# Substitutions in a minibinder against a YlbF family regulator

The target is a YlbF family regulator from Acidaminococcaceae.

Target sequence: MNVYDEMNNLCKAIKESHEYKVLVEAKGKLATDSSAESMVKDFLKQKQELEIAQYQGQKPDDAKVKKMQDLYNVLQLNPVAGEYIQAYIRFQMMFGDLSKTLSDTLKEVMD

Starting binder: SAEARVDFYISRAASAFIQGEPDETIERILRSMEEVAEESGSRALQLYAEIIRPLFRILMELANQ

Here is the predicted structure of the unmutated complex.
Amino acid sequence: MNVYDEMNNLCKAIKESHEYKVLVEAKGKLATDSSAESMVKDFLKQKQELEIAQYQGQKPDDAKVKKMQDLYNVLQLNPVAGEYIQAYIRFQMMFGDLSKTLSDTLKEVMD
Amino acid sequence: SAEARVDFYISRAASAFIQGEPDETIERILRSMEEVAEESGSRALQLYAEIIRPLFRILMELANQ
């Protein structure tokens, strides 16, 4: 059994997954709704900035956290944006589970 | 920890892939991941990074079809 063949099969399975298909469909709808797309991009940008700051050891900026939470709540009221963000979260959870499985498999050689 | 830092970059790469960001952006994130693994001196983290990079390469190739 070739590890590279199995990795390719995994990537194909990811593309065939329910989580990926729902995400692709929701992304398609988002691309035709500029207001929803703008809200999603703003939210994901704010989320990324907070994650980068946390990685760099900076304390969470309470105002920025509140802004991100408010954007999330407003975003959920838009059916197109809300559907995309829910699909995005579910895909990220699936990918995180796959990454954890890989990390656990390699744990015996990790310090 | 170095393990948490590697996981952070993997999460960022997955997010960039989902959002349809340019391949160059994803490649840059993966290089940062590899730098953390190399600087850690941990062979386990280096092996982990060596598996993650081709995973994303295949994902990006399939997305371009």
């Amino acid at each position: 059994m070739n590890v590279y063949d199995e990795m390719n099969n995994l990537c194909k399975a990811i593309k065939e997954s329910h989580e990926y298909k729902v995400l692709v469909e929701a992304k398609g709808k988002l691309a035709t709704d500029s207001s929803a797309e703008s809200m999603v991009k703003d939210f994901l940008k704010q989320k990324q900035e907070l994650e980068i700051a946390q990685y760099q050891g900076q304390k969470p900026d309470d105002a920025k956290v509140k802004k991100m939470q408010d954007l999330y709540n407003v975003l959920q009221l838009n059916p197109v944006a809300g559907e995309y963000i829910q699909a995005y979260i579910r895909f990220q959870m699936m990918f995180g589970d796959l990454s954890k499985t890989l990390s656990d498999t390699l744990k015996e050689v990790m310090d | 920890s170095a393990e948490a830092r590697v996981d952070f970059y993997i999460s960022r790469a997955a997010s960039a892939f989902i959002q349809g960001e340019p391949d160059e952006t994803i490649e840059r994130i993966l290089r940062s991941m590899e730098e953390v693994a190399e600087e850690s001196g941990s062979r386990a983290l280096q092996l982990y990074a060596e598996i993650i990079r081709p995973l994303f390469r295949i994902l990006m190739e399939l997305a371009n079809q």

All structures and effects on binding described here are computational predictions, not measurements.

## Round 1: E3D and I52K

In the starting binder, which serves as the first reference, E3 on helix 1 has no steady target contact, and I52 on helix 3 rests against target L102. Carrying E3D and I52K, the binder is predicted to attach less firmly, and both are discarded. The variant cannot be placed reliably on the target. A charge beside a leucine may be unfavorable, but its effect cannot be separated from that of E3D.

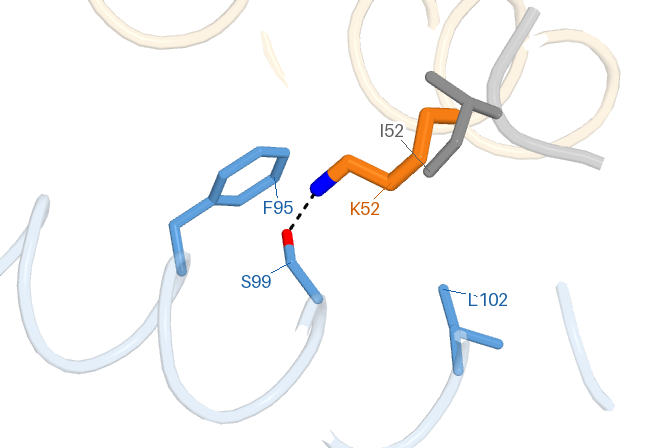
Binder substitution I52K, with the old side chain in gray, the new one in orange, and target F95, S99 and L102 in blue. Each close-up shows one of several predicted models, with close polar atoms joined by dashes; the discussion ignores those that don't recur across predictions.

## Round 2: R5N, S15N and I58V

On binder helix 1, R5 lies against and hydrogen-bonds to target Y55, while S15 hydrogen-bonds to target Y88. On helix 3, I58 touches target M7, N8 and C11. Benchmarked against the reference, this variant ranks lower for predicted binding and is dropped. No dependable bound arrangement emerges. The shorter asparagine may fail to reach target Y55, though any of the three substitutions could be responsible.

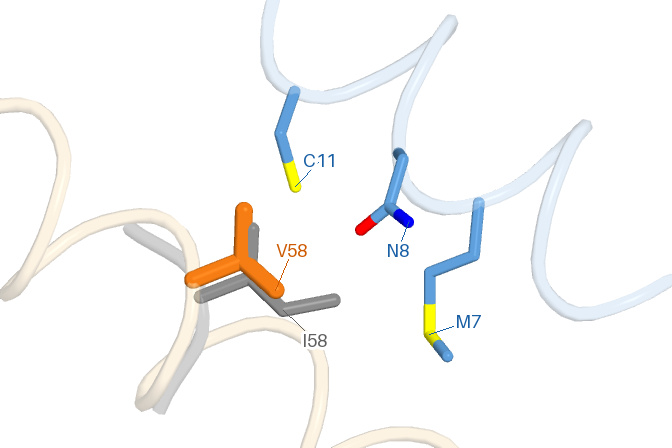
Binder substitution I58V beside target M7, N8 and C11.

## Round 3: Y48H

Binder Y48, on helix 3, sits against target L102, S103 and L106 and hydrogen-bonds to the backbone of target S99. Predicted binding after Y48H improves greatly, and the variant becomes the reference.

H48 keeps the same neighbors and also hydrogen-bonds to target S99. Elsewhere, binder E3 gains a salt bridge with target K107, and binder L47 meets target L106 and M110. The smaller ring probably lets the helices settle closer while still offering a polar group to the serine.

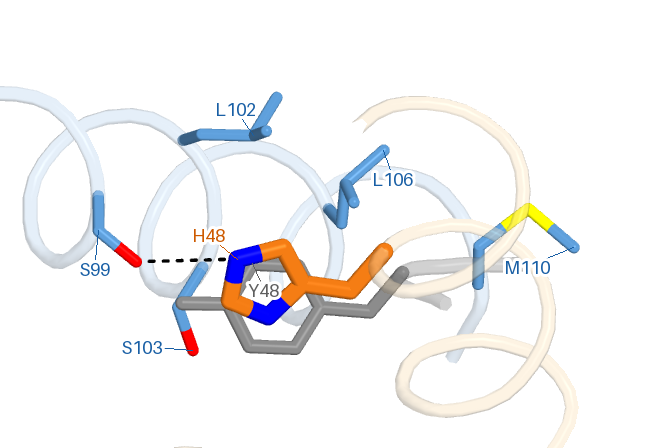
Binder substitution Y48H among target S99, L102, S103, L106 and M110.

## Round 4: A14L

Binder A14, on helix 1, touches target F95. With A14L in place, the binder is expected to bind better, and the substitution is kept. L14 reaches target F91 and Q92 as well as F95. Leucine seems to cover this largely aromatic patch more fully than a methyl group can, outweighing the contacts lost between binder F17 and target Y20 and between binder I18 and target Q92.

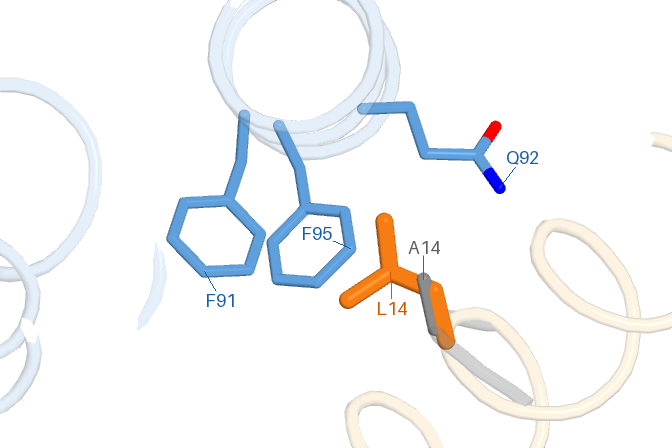
Binder substitution A14L facing target F91, Q92 and F95.

## Round 5: R5M, I51V and L59T

Binder R5 hydrogen-bonds to target Y55. On helix 3, I51 contacts target L102 and L106, and L59 contacts target C11 and I14. Given these substitutions, the binder is predicted to bind far worse, so the reference stands.

M5 still touches target Y55 but has no hydrogen bond, V51 loses target L106, and T59 only grazes its former partners. The cost plausibly comes from thinning the interface in several places at once, with each substitution's share unknown.

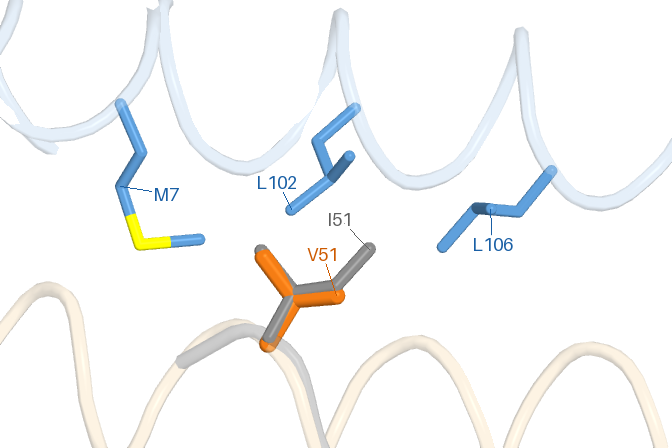
Binder substitution I51V with target M7, L102 and L106.

## Round 6: A44S

Binder A44, on helix 3, nestles against target L106, K107 and M110. Carrying A44S, the binder is expected to attach about as firmly as before, and alanine stays. S44 retains those contacts and adds a hydrogen bond to target D111. That bond may only repay the cost of taking the polar groups away from water.

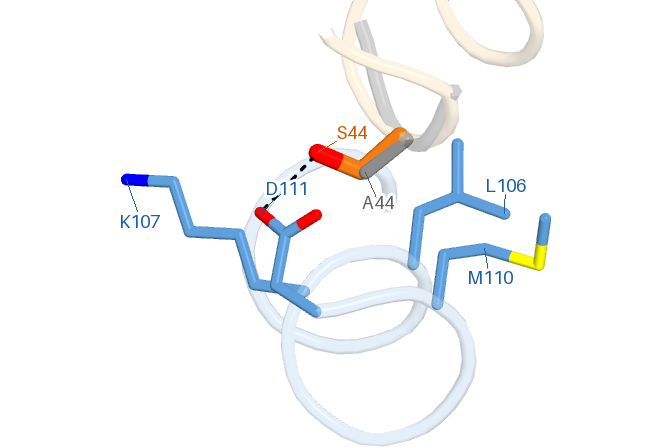
Binder substitution A44S near target L106, K107, M110 and D111.

## Round 7: S42H and L55I

Binder S42 lies in a loop without steady target contact, while L55 on helix 3 touches target C11 and F95. Against the reference, the variant ranks higher for predicted binding, and both substitutions carry forward. H42 also has no steady partner, I55 adds target M7, and binder L47 loses target M110. Isoleucine's branching may suit this nonpolar surface, although an indirect effect of the loop cannot be excluded.

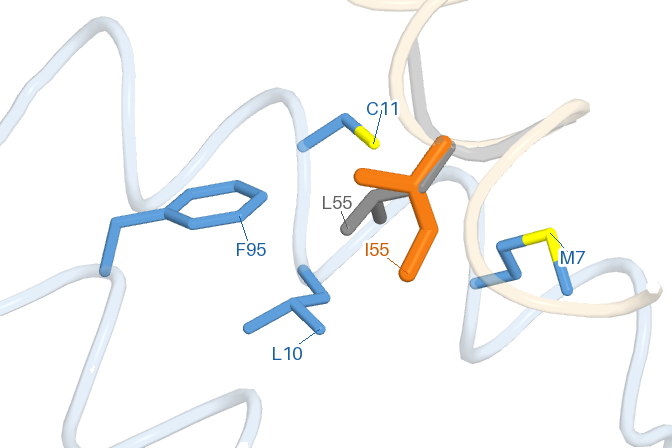
Binder substitution L55I among target M7, L10, C11 and F95.

## Round 8: I18V

Binder I18, on helix 1, fits against target L23, Y88 and F91, and its backbone hydrogen-bonds to target K27. Modelled binding after I18V deteriorates, so isoleucine remains. V18 has all the same partners, which leaves the result unexplained by contacts alone. Being one carbon smaller, valine may fill the hydrophobic site less completely.

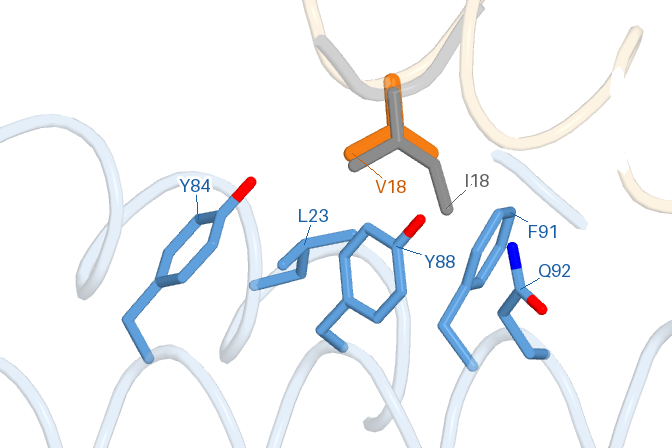
Binder substitution I18V with target L23, Y84, Y88, F91 and Q92.

## Round 9: F17I

Binder F17, on helix 1, only brushes target Y20. With F17I in place, the prediction is for weaker binding, and the substitution is set aside. I17 has no steady target contact, while binder E3 gains packing against target K107. These small shifts explain little, but the aromatic ring might help at the interface rim or support the binder's own fold.

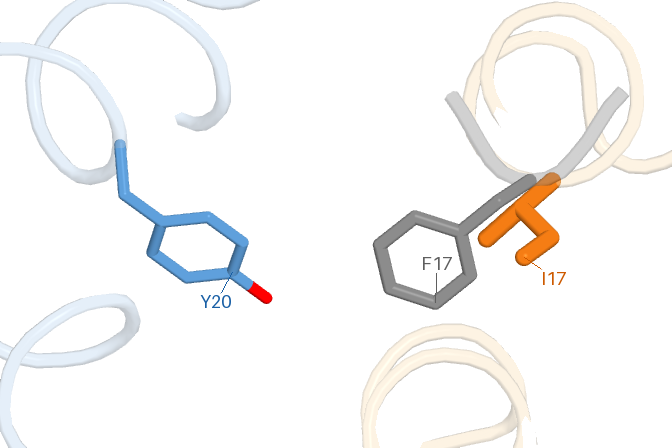
Binder substitution F17I near target Y20.

## Round 10: F8I

Binder F8, on helix 1, spreads across target E51, I52 and Y55. If given F8I, the binder is predicted to bind far worse, and the reference is unchanged. I8 holds only target Y55, and a regained contact between binder L47 and target M110 does not compensate. A short, branched side chain apparently cannot span the surface that the flat ring covers.

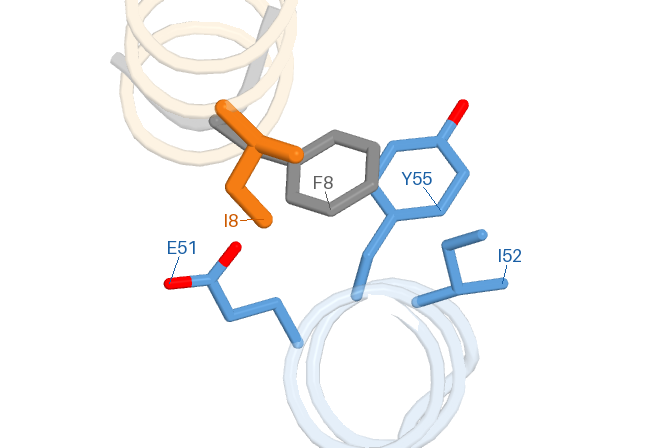
Binder substitution F8I facing target E51, I52 and Y55.

## Round 11: F8I and L62V

Binder F8 contacts target E51, I52 and Y55. Binder L62, late in helix 3, touches target C11, K12 and K15, with a backbone hydrogen bond to the last. Carrying both substitutions, the binder is expected to attach much less firmly, and neither is kept.

I8 again reaches only target Y55, and V62 touches only target K15, without the hydrogen bond. Since F8I alone brings a large predicted loss, the effect of L62V is uncertain.

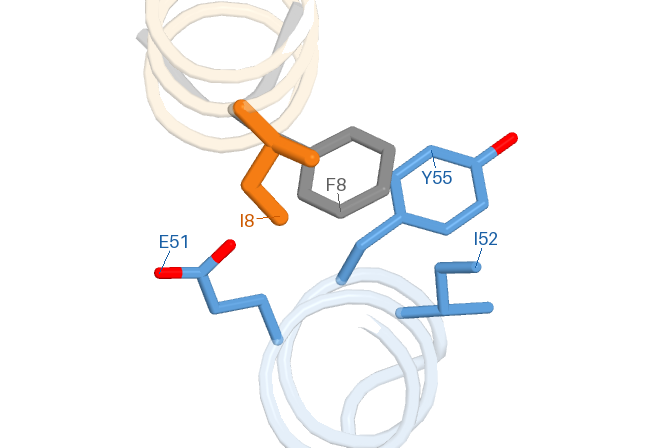
Binder substitution F8I, from the variant with L62V, beside target E51, I52 and Y55.

## Round 12: F8W

Tryptophan replaces binder F8, the ring lying over target E51, I52 and Y55. Benchmarked against the reference, F8W ranks lower for computed binding and is dropped. W8 keeps target I52 and Y55 but loses E51. Together with F8I, this suggests that an aromatic face helps here and that phenylalanine's shape fits better than the bulkier indole.

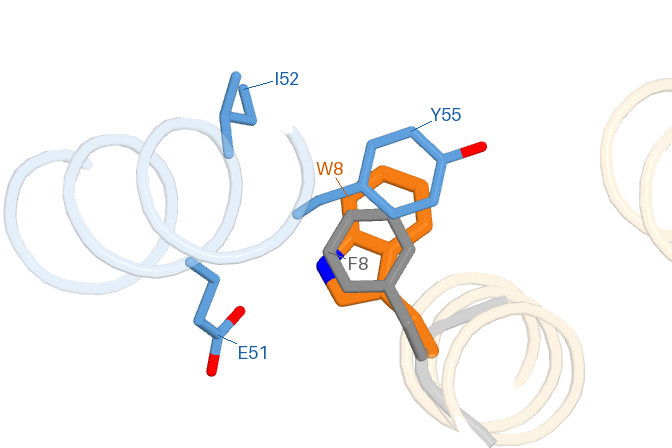
Binder substitution F8W against target E51, I52 and Y55.

## Round 13: I55V and L62M

Binder I55 touches target M7, C11 and F95, and binder L62 touches target C11, K12 and K15. Predicted binding after these substitutions remains comparable, so the reference is retained. V55 loses target M7, while M62 preserves the packing but lacks the backbone hydrogen bond to target K15. Neither lost interaction appears essential, unless the two substitutions offset each other.

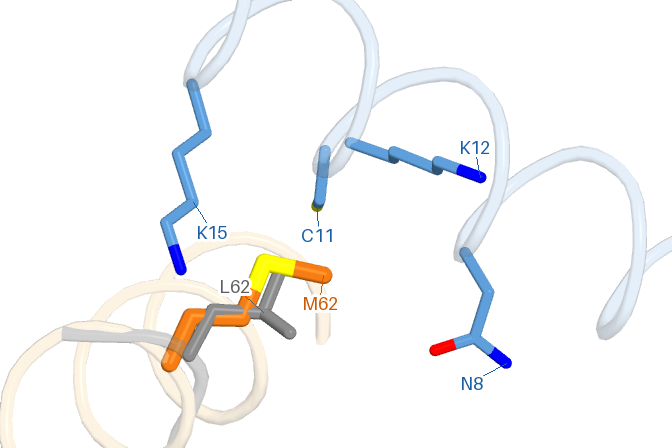
Binder substitution L62M alongside target N8, C11, K12 and K15.

## Round 14: Y9F, L47A and I52M

Binder Y9, on helix 1, leans on and hydrogen-bonds to target Y55. On helix 3, L47 touches target L106, and I52 now only skims target S99 and L102. With all three substitutions in place, the binder is expected to bind better and becomes the reference.

F9 stays against target Y55 without the hydrogen bond, A47 meets target L106 and M110, and M52 settles on target F95 and S99. Binder I10 loses target F95. Flexible methionine may reach further while alanine allows a closer approach, but neither effect is isolated.

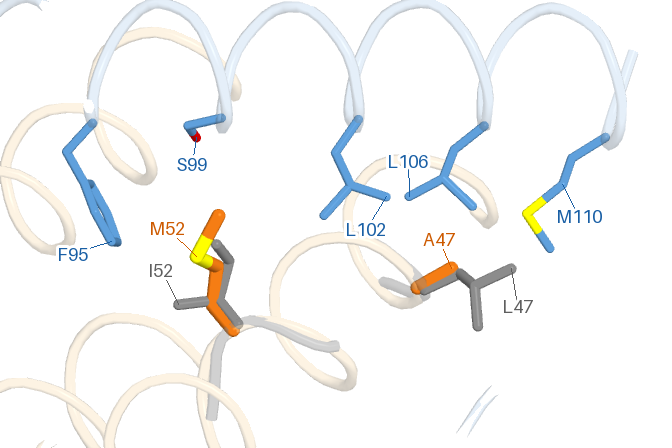
Binder substitutions I52M and L47A with target F95, S99, L102, L106 and M110.

## Round 15: I18L and A47L

Binder I18 contacts target L23, Y88 and F91, and binder A47 contacts target L106 and M110. Given leucine at both positions, the binder is predicted to bind worse, and the pair is discarded. Both leucines keep the existing partners, so the contacts offer no explanation. A preference for isoleucine's shape at 18 would agree with round 8, and one for a small residue at 47 with round 14.

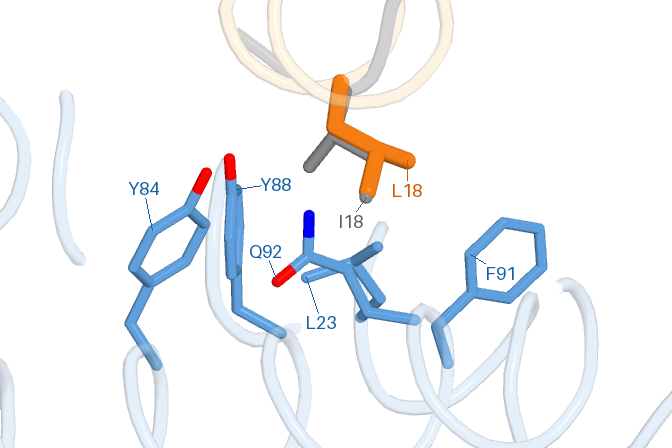
Binder substitution I18L among target L23, Y84, Y88, F91 and Q92.

## Round 16: R5Y, F56Y and L59F

Binder R5 hydrogen-bonds to target Y55. On helix 3, F56 touches target F95, and L59 touches target C11 and I14. Carrying these substitutions, the binder is predicted to attach far less firmly, and none is adopted.

Y5 preserves the interactions with target Y55, but Y56 has no steady contact and F59 shifts to target F91 and F95. Binder M52 and L62 also lose target S99 and K12, respectively. The added bulk may push helix 3 out of its seat.

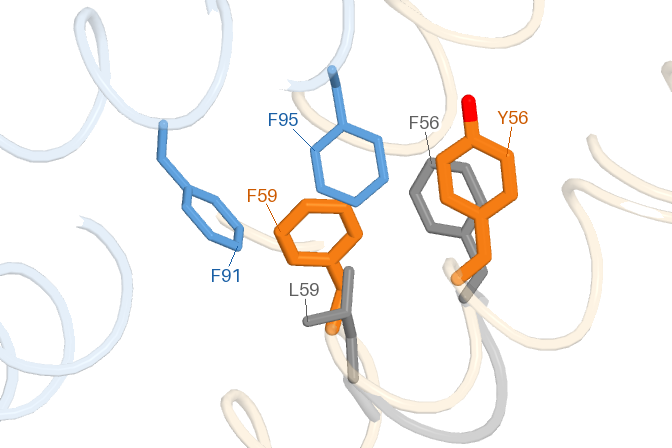
Binder substitutions L59F and F56Y near target F91 and F95, with the old binder overlaid on the new pose.

## Round 17: S15D and I58R

Binder S15 now hydrogen-bonds to target Y88 and Q92, and binder I58 lies against target M7, N8 and C11. Against the reference, the variant ranks higher for predicted binding, and both substitutions are kept.

D15 retains the hydrogen bonds despite the like charge of nearby target E51, and R58 touches only target C11. Binder F17 regains packing with target Y20, while binder I55 loses target F95. A carboxylate may accept stronger hydrogen bonds, but the contacts do not clearly explain the gain or assign it to either substitution.

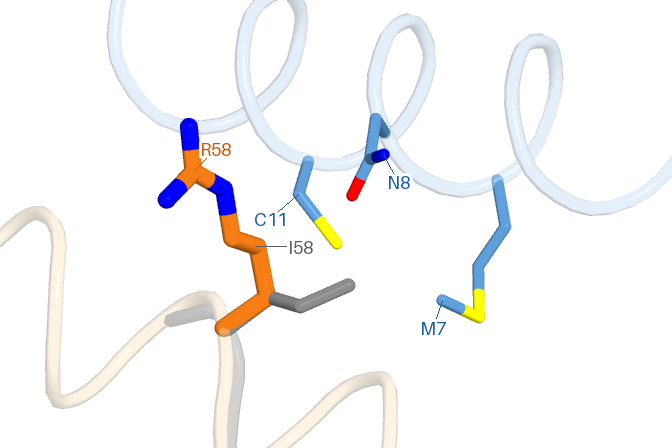
Binder substitution I58R beside target M7, N8 and C11.

## The final design

The best design carries Y9F, A14L, S15D, S42H, L47A, Y48H, I52M, L55I and I58R. It is predicted to bind far better than the start, and its interface is modelled with confidence.

Final sequence: SAEARVDFFISRALDAFIQGEPDETIERILRSMEEVAEESGHRALQAHAEIMRPIFRRLMELANQ

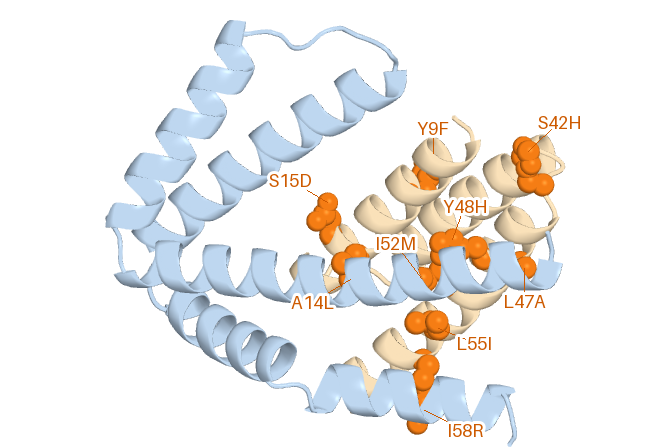
The final complex, with the target in pale blue, the binder in pale orange and side chains that differ from the start as orange spheres.

## What this target wants from a binder

The predictions favor a mostly hydrophobic face built from binder helices 1 and 3. On helix 1, they prefer phenylalanine at 8 over target E51, I52 and Y55, leucine at 14 against target F91 and F95, phenylalanine at 17, and isoleucine at 18. Binder R5 and D15 supply hydrogen bonds to target tyrosines.

On helix 3, the clearest preference is histidine at 48, a compact polar ring beside target S99. Alanine at 47, methionine at 52, isoleucine at 55 and arginine at 58 belong to favored combinations, as does D15 on helix 1, without individual evidence. Binder I51, F56, L59 and L62 provide further nonpolar packing.

The predictions argue against shrinking or enlarging binder F8 and against trimming I18. More tentatively, they disfavor lysine at 52, tyrosine at 56, and polar or bulky residues at 59. An extra hydrogen bond, as at 44, need not improve predicted binding, and side-chain fit appears to matter more.